# Residue swaps in a minibinder for eukaryotic translation initiation factor 1

The target was eukaryotic translation initiation factor 1, L homeolog.

Target sequence: MSAIHNLQPFDPFANVSTGALWLPAGGEDSIHIRIQQRNGRKTLTTVQGIADAYDKKKLVKAFKKKFACNGTVVDHPEYGEVIQLQGDQRKNACQFLMEVGLAKEDQLKVHGF

Starting binder sequence: SEREFRRRLRRLRRMMRKFNRPDVRIFRRALETGMARTILSLMKFPSARKMRAADEEIRIIERLQAELNQ

In silico complex, binder last:
């Protein structure tokens, strides 16, 4: 009869009391990927805005292994921990973050393209 | 079953709060992407034991979710 095994899509995140925790809008938690160029020869890619719950040293280690580049984590006075990667890693950073599921495409703000 | 799925989700939420990980969007993203174990491996945890506990719970939840969605 009413076999309502919850014909609504079973969504464990559809809790109204936690609606603020499930904000859908892009731009919040945006990750900013920038390139810096010194004297036109050396480039540095920065990745800013990765949530504090993530271990940026682990992220840098995985990135260095996958793309064979140098990298480090620096503390920024305003933005906190920022990942720095040697070279122009803008495309690789986007690919990596989306591939591991850490960011969606609409969260990635790439600067300097 | 659905009841077991819900019980496991509540347990995971409690574990993440106990590990001082209040950002539920990370937890949601871990489940939505199918990359939950990879995401958890990149997170800060107080100990490897706690990270493995969360990883095991995620495996169970993903299996139950797949069974429910067929």
């Amino acid at each position: 009869m009413s076999a309502i095994h919850n014909l609504q899509p079973f969504d464990p995140f559809a809790n109204v009391s936690t609606g603020a925790l499930w904000l859908p809008a892009g731009g919040e938690d945006s990750i900013h990927i920038r390139i810096q160029q010194r004297n036109g020869r050396k480039t540095l890619t920065t990745v800013q805005g990765i949530a504090d719950a993530y271990d940026k040293k682990k992220l840098v280690k995985a990135f260095k292994k996958k793309f064979a580049c140098n990298g480090t984590v620096v503390d920024h006075p305003e933005y906190g921990e920022v990942i720095q990667l040697q070279g122009d890693q803008r495309k690789n950073a986007c690919q990596f973050l989306m591939e591991v599921g850490l960011a969606k495409e609409d969260q990635l703000k790439v600067h300097g393209f | 079953s659905e009841r077991e799925f819900r019980r496991r989700l509540r347990r995971l939420r409690r574990m993440m709060r106990k590990f001082n990980r209040p950002d539920v969007r990370i937890f949601r993203r871990a489940l939505e992407t199918g990359m939950a174990r990879t995401i958890l491996s990149l997170m800060k945890f107080p100990s490897a034991r706690k990270m493995r506990a969360a990883d095991e719970e995620i495996r169970i939840i993903e299996r139950l979710q797949a069974e429910l969605n067929q």

Every structure and outcome below came from computational prediction, and none was measured in an assay.

## Variant 1

The first swap was K to P at position 44. This binder loop lysine had hydrogen-bonded to the backbone of target D52 and A53 and formed salt bridges with D52 and E81. If tested, the variant was expected to come out behind the starting design, which remained the reference (the best design so far). No reliable binding arrangement emerged. Proline lacks both a positive charge and a backbone NH, and either loss could have mattered.

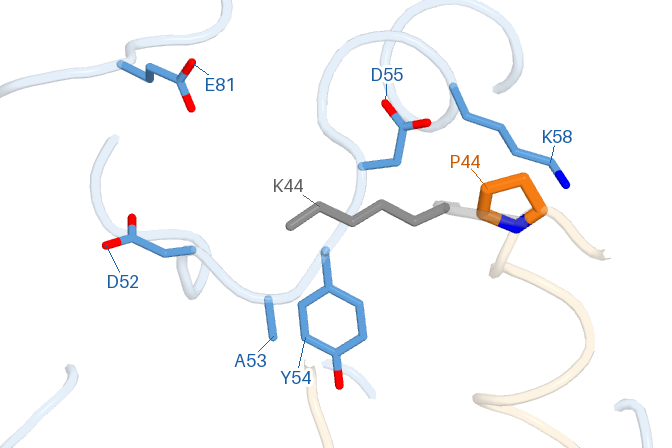
K to P at binder position 44, with the old side chain gray, the new one orange and target residues, including D52, A53 and E81, blue. These views use one predicted model apiece and draw its polar contacts as dashes; a bond that most other predictions lack is treated as absent in the text.

## Variant 2

The binder received M to L at position 16 and I to A at position 26. M16 had no steady target contact, while I26 lay against target Y54. Bearing these swaps, the binder was predicted to bind more strongly, and it became the reference. It shifted so that A26 met target L102 and binder D23 met target Y54. The smaller alanine may have allowed a better fit, although neither swap was tried alone.

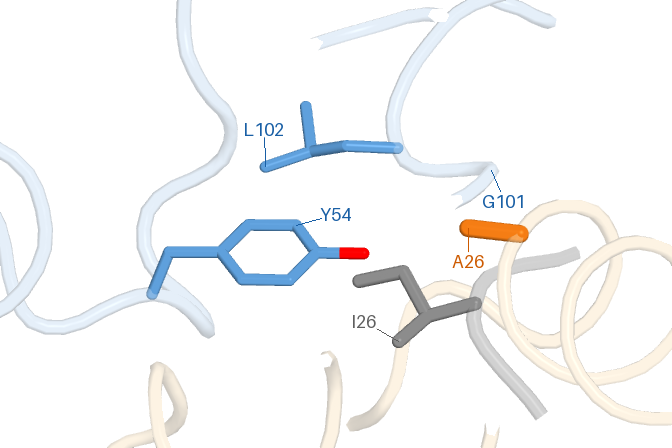
I to A at position 26 near target Y54, G101 and L102, with the old binder laid onto the new pose.

## Variant 3

This variant combined L to I at position 9, M to L at position 35 and I to R at position 39. L9 had touched target P12, M35 target E99 and V100, and I39 target Y54 and L102. Owing to these swaps, the modelled complex weakened greatly and lost its defined arrangement. Placing a charged arginine against a nonpolar patch was a plausible cause, though the other swaps could have contributed.

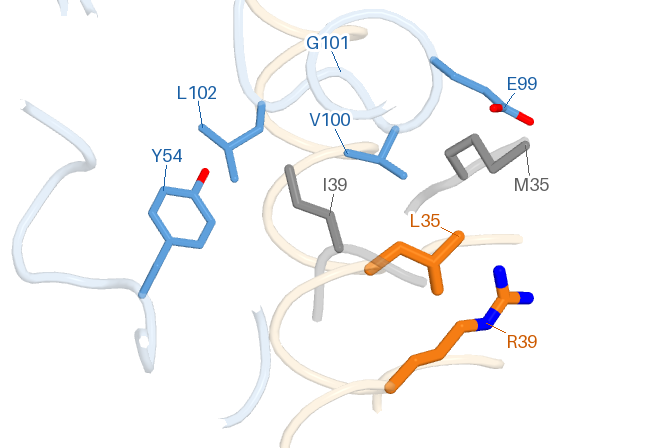
I to R at position 39 and M to L at position 35, overlaid on the reference pose near target Y54, V100 and L102.

## Variant 4

Three neighbors changed: L to R at position 42, M to F at position 43 and K to F at position 44. Together, the originals had hydrogen-bonded to target D52, A53, D55 and K58 and rested against Y54 and L59. Checked in silico, the combination looked like a large downgrade. The binder could not be placed reliably, perhaps because a charge had entered a nonpolar site and two rings had crowded a closely fitted loop.

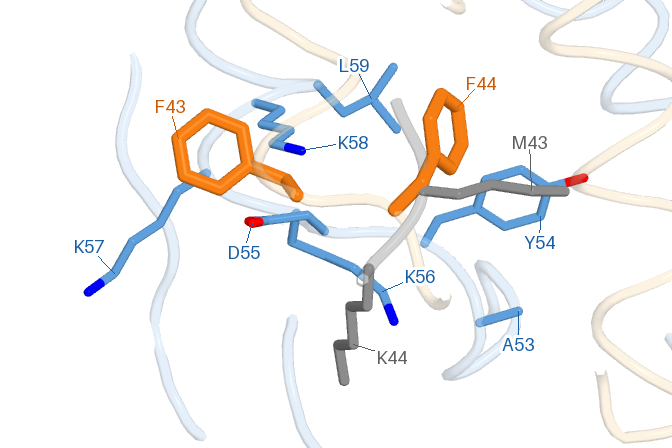
M to F at position 43 and K to F at position 44, overlaid on the reference pose beside target A53 through L59.

## Variant 5

The swaps were F to D at position 5, M to W at position 43 and N to F at position 69. F5 had no steady partner, M43 touched target Y54 and K58, and N69 grazed target I4. In a test, this variant would be expected to finish far behind the reference. Its position on the target was uncertain. Tryptophan may have been too bulky beside target Y54, but its effect was not isolated.

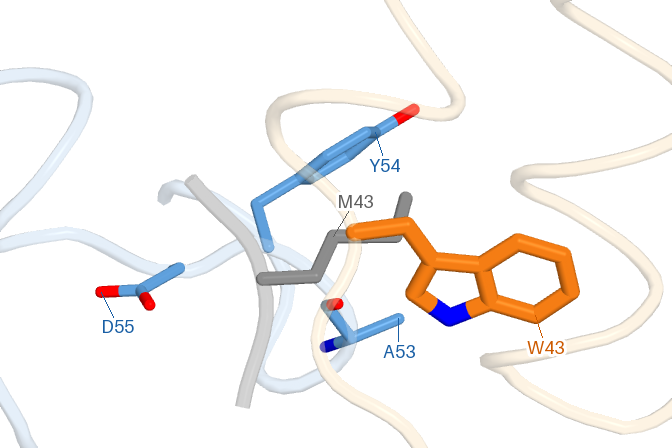
M to W at position 43 beside target A53, Y54 and D55.

## Variant 6

The binder's first helix received L to V at position 12 and R to P at position 17. L12 had no lasting target contact, and R17 leaned on target L21. With these swaps, predicted binding was far weaker, and no dependable complex formed. Proline interrupts helical hydrogen bonding and valine favors helices less than leucine does, so the helix was probably destabilized.

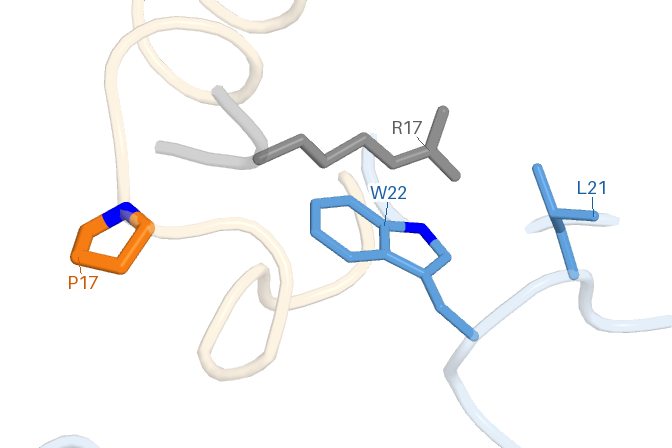
R to P at position 17, overlaid on the reference pose near target L21 and W22.

## Variant 7

This variant carried R to M at position 6, R to K at position 13 and Q to H at position 70. Of the originals, only R13 had a steady contact, with target W22. As a result of the swaps, the complex was predicted to weaken. K13 still met target W22, and M6 brushed target F10 and P12. However, the binder shifted and lost contacts with target E99, G101 and L102, which may explain the decline.

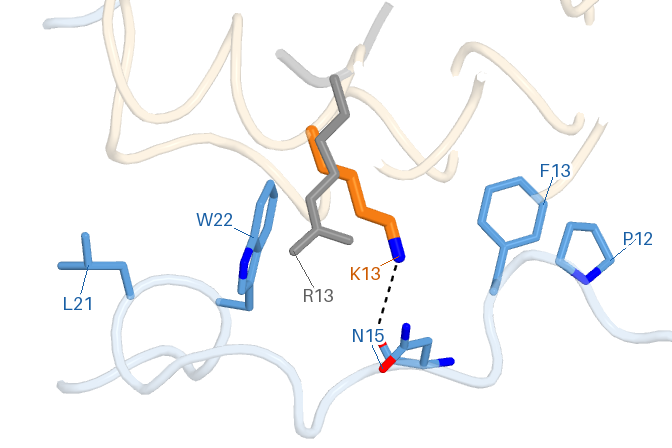
R to K at position 13 near target P12, F13 and W22.

## Variant 8

The swaps were N to Y at position 20 and R to T at position 29. N20 had hydrogen-bonded to target A53, while R29 formed a salt bridge with target E28 and hydrogen bonds with G101, L102 and Q107. In silico, the pair looked like a downgrade. Y20 merely rested on target A53, and T29 on target G101. The loss of polar bonds at either site was a likely reason.

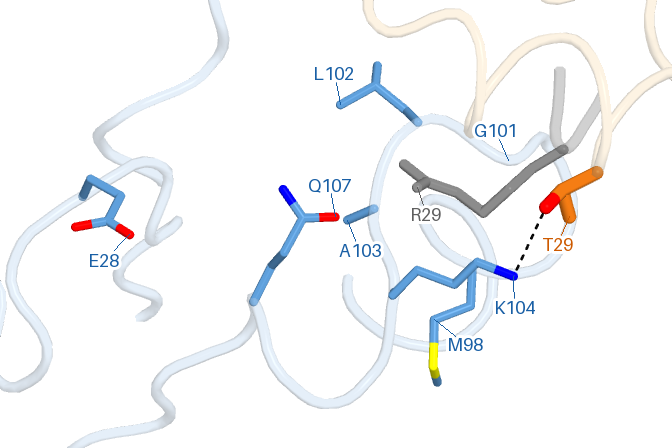
R to T at position 29 near target E28, G101, L102 and Q107.

## Variant 9

Here A to G at position 26 accompanied K to Q at position 44. A26 had touched target L102, and K44 had lain along target D52 through D55. If tested, the pair was expected to trail the reference by a wide margin. No clear binding mode emerged. Glycine may have loosened the second helix, while glutamine removed a positive charge beside an acidic target loop.

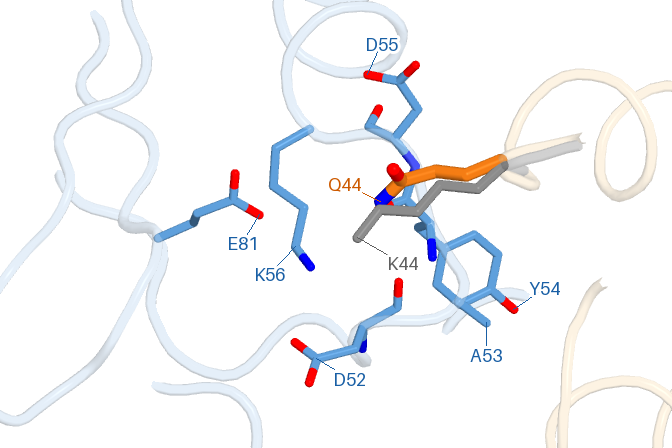
K to Q at position 44, overlaid on the reference pose near target D52, D55 and E81.

## Variant 10

R to T at position 29 was paired with N to F at position 69. R29 had bonded to target E28, G101, L102 and Q107, whereas N69 scarcely reached target I4. Carrying both swaps, the binder was predicted to bind less strongly, and its placement was unreliable. Both variants with T29 fell behind, suggesting that threonine could not replace arginine's reach and charge, although each included another swap.

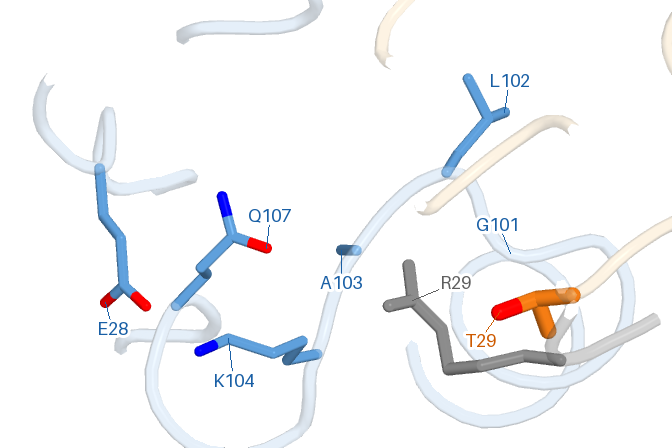
R to T at position 29 beside target E28, K104 and Q107.

## Variant 11

The second helix received R to E at position 21 and L to I at position 31. R21 had only brushed target A53, and L31 target F13. Owing to the pair, the computed complex weakened sharply and had no trustworthy geometry. Such faint contacts did not explain the drop. Repulsion from nearby acidic target residues or poorer packing within the binder was possible.

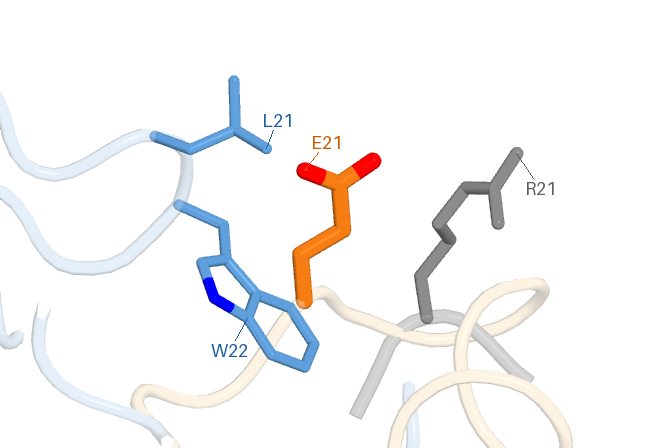
R to E at position 21, overlaid on the reference pose with target L21 and W22.

## Variant 12

The single swap was P to S at position 22, near the start of the second helix, where proline had grazed target A53. Checked by computation, it looked like a large upgrade and became the reference. S22 hydrogen-bonded to the backbone of target D52 and A53. The binder also shifted, bringing L9 onto target F10, and L16 onto target P12 and F13. Unlike proline, serine can donate hydrogen bonds, which probably helped seat the helix against this target loop.

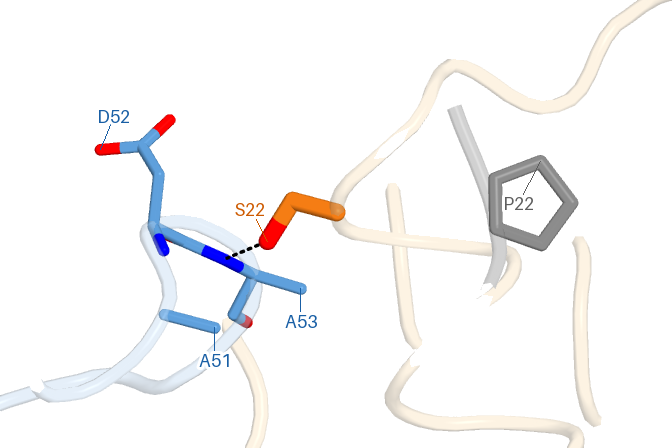
P to S at position 22 near target A51, D52 and A53, with the old binder laid onto the new pose.

## Variant 13

The swaps were D to E at position 23, L to F at position 42 and E to V at position 57. D23 had skimmed target A53, L42 had rested on target L59 and V100, and E57 had no steady partner. If tested, the variant was expected to come out ahead, so it became the reference.

F42 kept the old contacts, including a backbone hydrogen bond with target D55, and also reached target K58, A62, F96 and L102. E23 settled against target A53, while V57 stayed off the interface. Better filling of the largely hydrophobic pocket was a likely contribution, though the three swaps were not separated here.

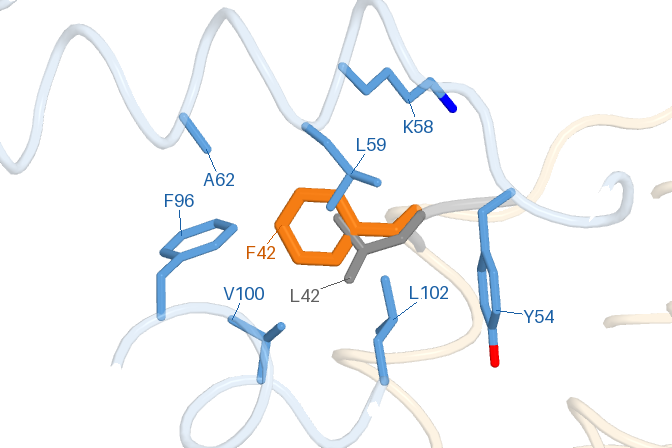
L to F at position 42 among target L59, A62, F96 and V100.

## Variant 14

The swap was F to A at position 42, whose ring had occupied the pocket around target L59, F96 and V100. Bearing alanine, the binder was predicted to bind less strongly. The backbone bond with target D55 survived, but the residue's pocket contacts vanished. This single change supported the inference that the large nonpolar side chain itself contributed.

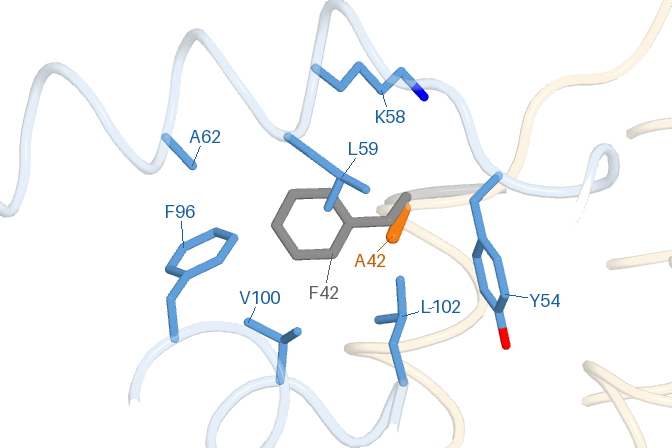
F to A at position 42 among target L59, A62, F96 and V100.

## Variant 15

This variant combined L to M at position 16, R to L at position 28 and Q to N at position 70. L16 had touched target P12 and F13, R28 target F13, and Q70 nothing consistently. After these swaps, the modelled complex held about as well as before, and the reference was kept. M16 had no steady contact, but L28 met target P12 and binder E32 formed a salt bridge with target K104. Gains may have offset losses.

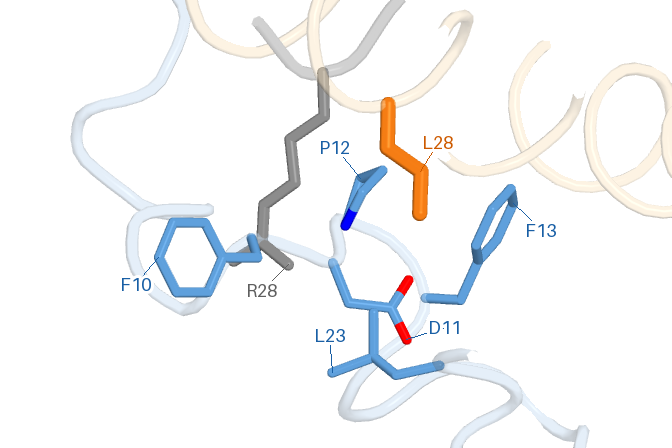
R to L at position 28 near target F10, P12 and F13.

## Variant 16

The swap was S to N at position 22, where serine had bonded to the backbone of target D52 and A53. Examined in silico, it looked about even, so the reference stood. N22 lay against target A51 and hydrogen-bonded to target D52. Either small polar side chain apparently suited this loop.

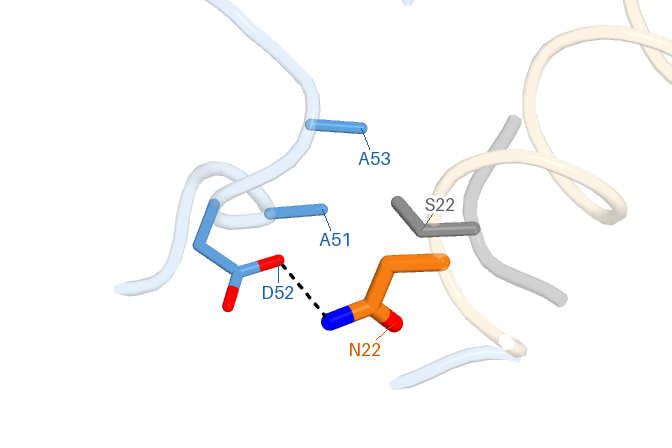
S to N at position 22 beside target A51, D52 and A53.

## Variant 17

The swap was F to S at position 19, a binder loop residue without a steady target contact. If tested, this variant was expected to fall far behind the reference. S19 likewise had no regular partner, and the modest contact changes elsewhere did not explain so large a loss. The phenylalanine may have supported the binder's own fold between its first two helices.

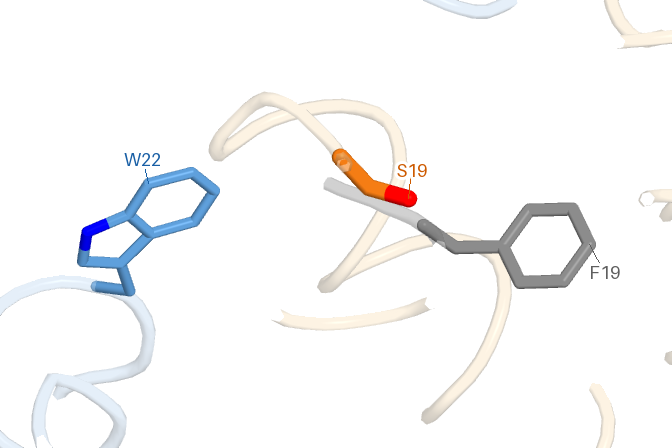
F to S at position 19, shown with target W22.

## Variant 18

The swap was E to M at position 67, in the fourth helix, where glutamate had no lasting target contact. Bearing methionine, the binder was predicted to bind with about the same strength, and the swap was not kept. M67 also stayed off the interface, which probably explained the tolerance.

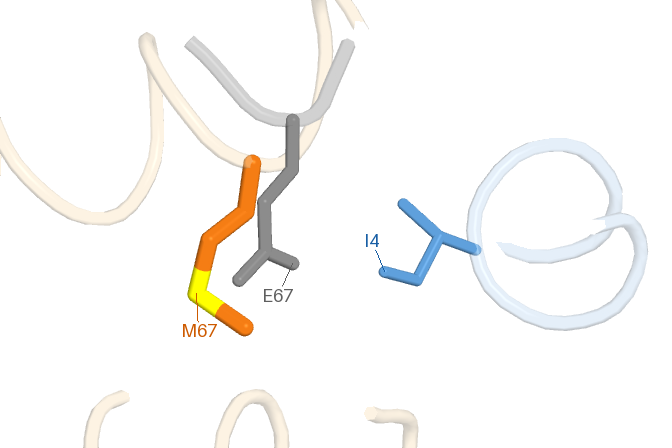
E to M at position 67, shown with target I4.

## What the target wants from a binder

Variant 13 was the best design, with predicted binding far better than the start's. It carried M to L at position 16, P to S at position 22, D to E at position 23, I to A at position 26, L to F at position 42 and E to V at position 57.

Final binder sequence: SEREFRRRLRRLRRMLRKFNRSEVRAFRRALETGMARTILSFMKFPSARKMRAADEVIRIIERLQAELNQ

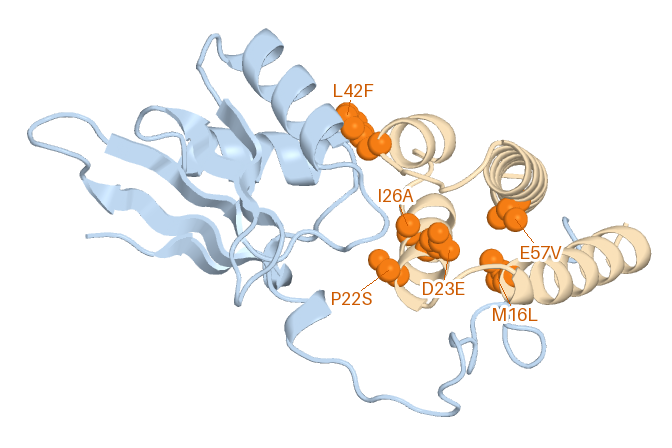
The final complex, with the target pale blue, the binder pale orange and side chains that differ from the start as orange spheres.

The predictions most clearly favored a small hydrogen-bonding residue, serine or asparagine, at binder position 22 beside target D52, and a large nonpolar one, phenylalanine, at position 42 in the pocket around target L59 and F96. They also favored keeping binder K44 against the acidic target loop and binder F19 despite its lack of target contact.

Combined swaps gave less direct support for alanine at binder position 26, arginine at 29, isoleucine at 39 and methionine at 43. In the final model, binder L9, L12, L16, F27 and L31 also provided a hydrophobic surface for target L7, F10, P12 and F13. The predictions disfavored proline at binder positions 22 and 44 and, less certainly, proline at 17, glycine at 26, arginine at 39 or 42, and bulky rings at 43.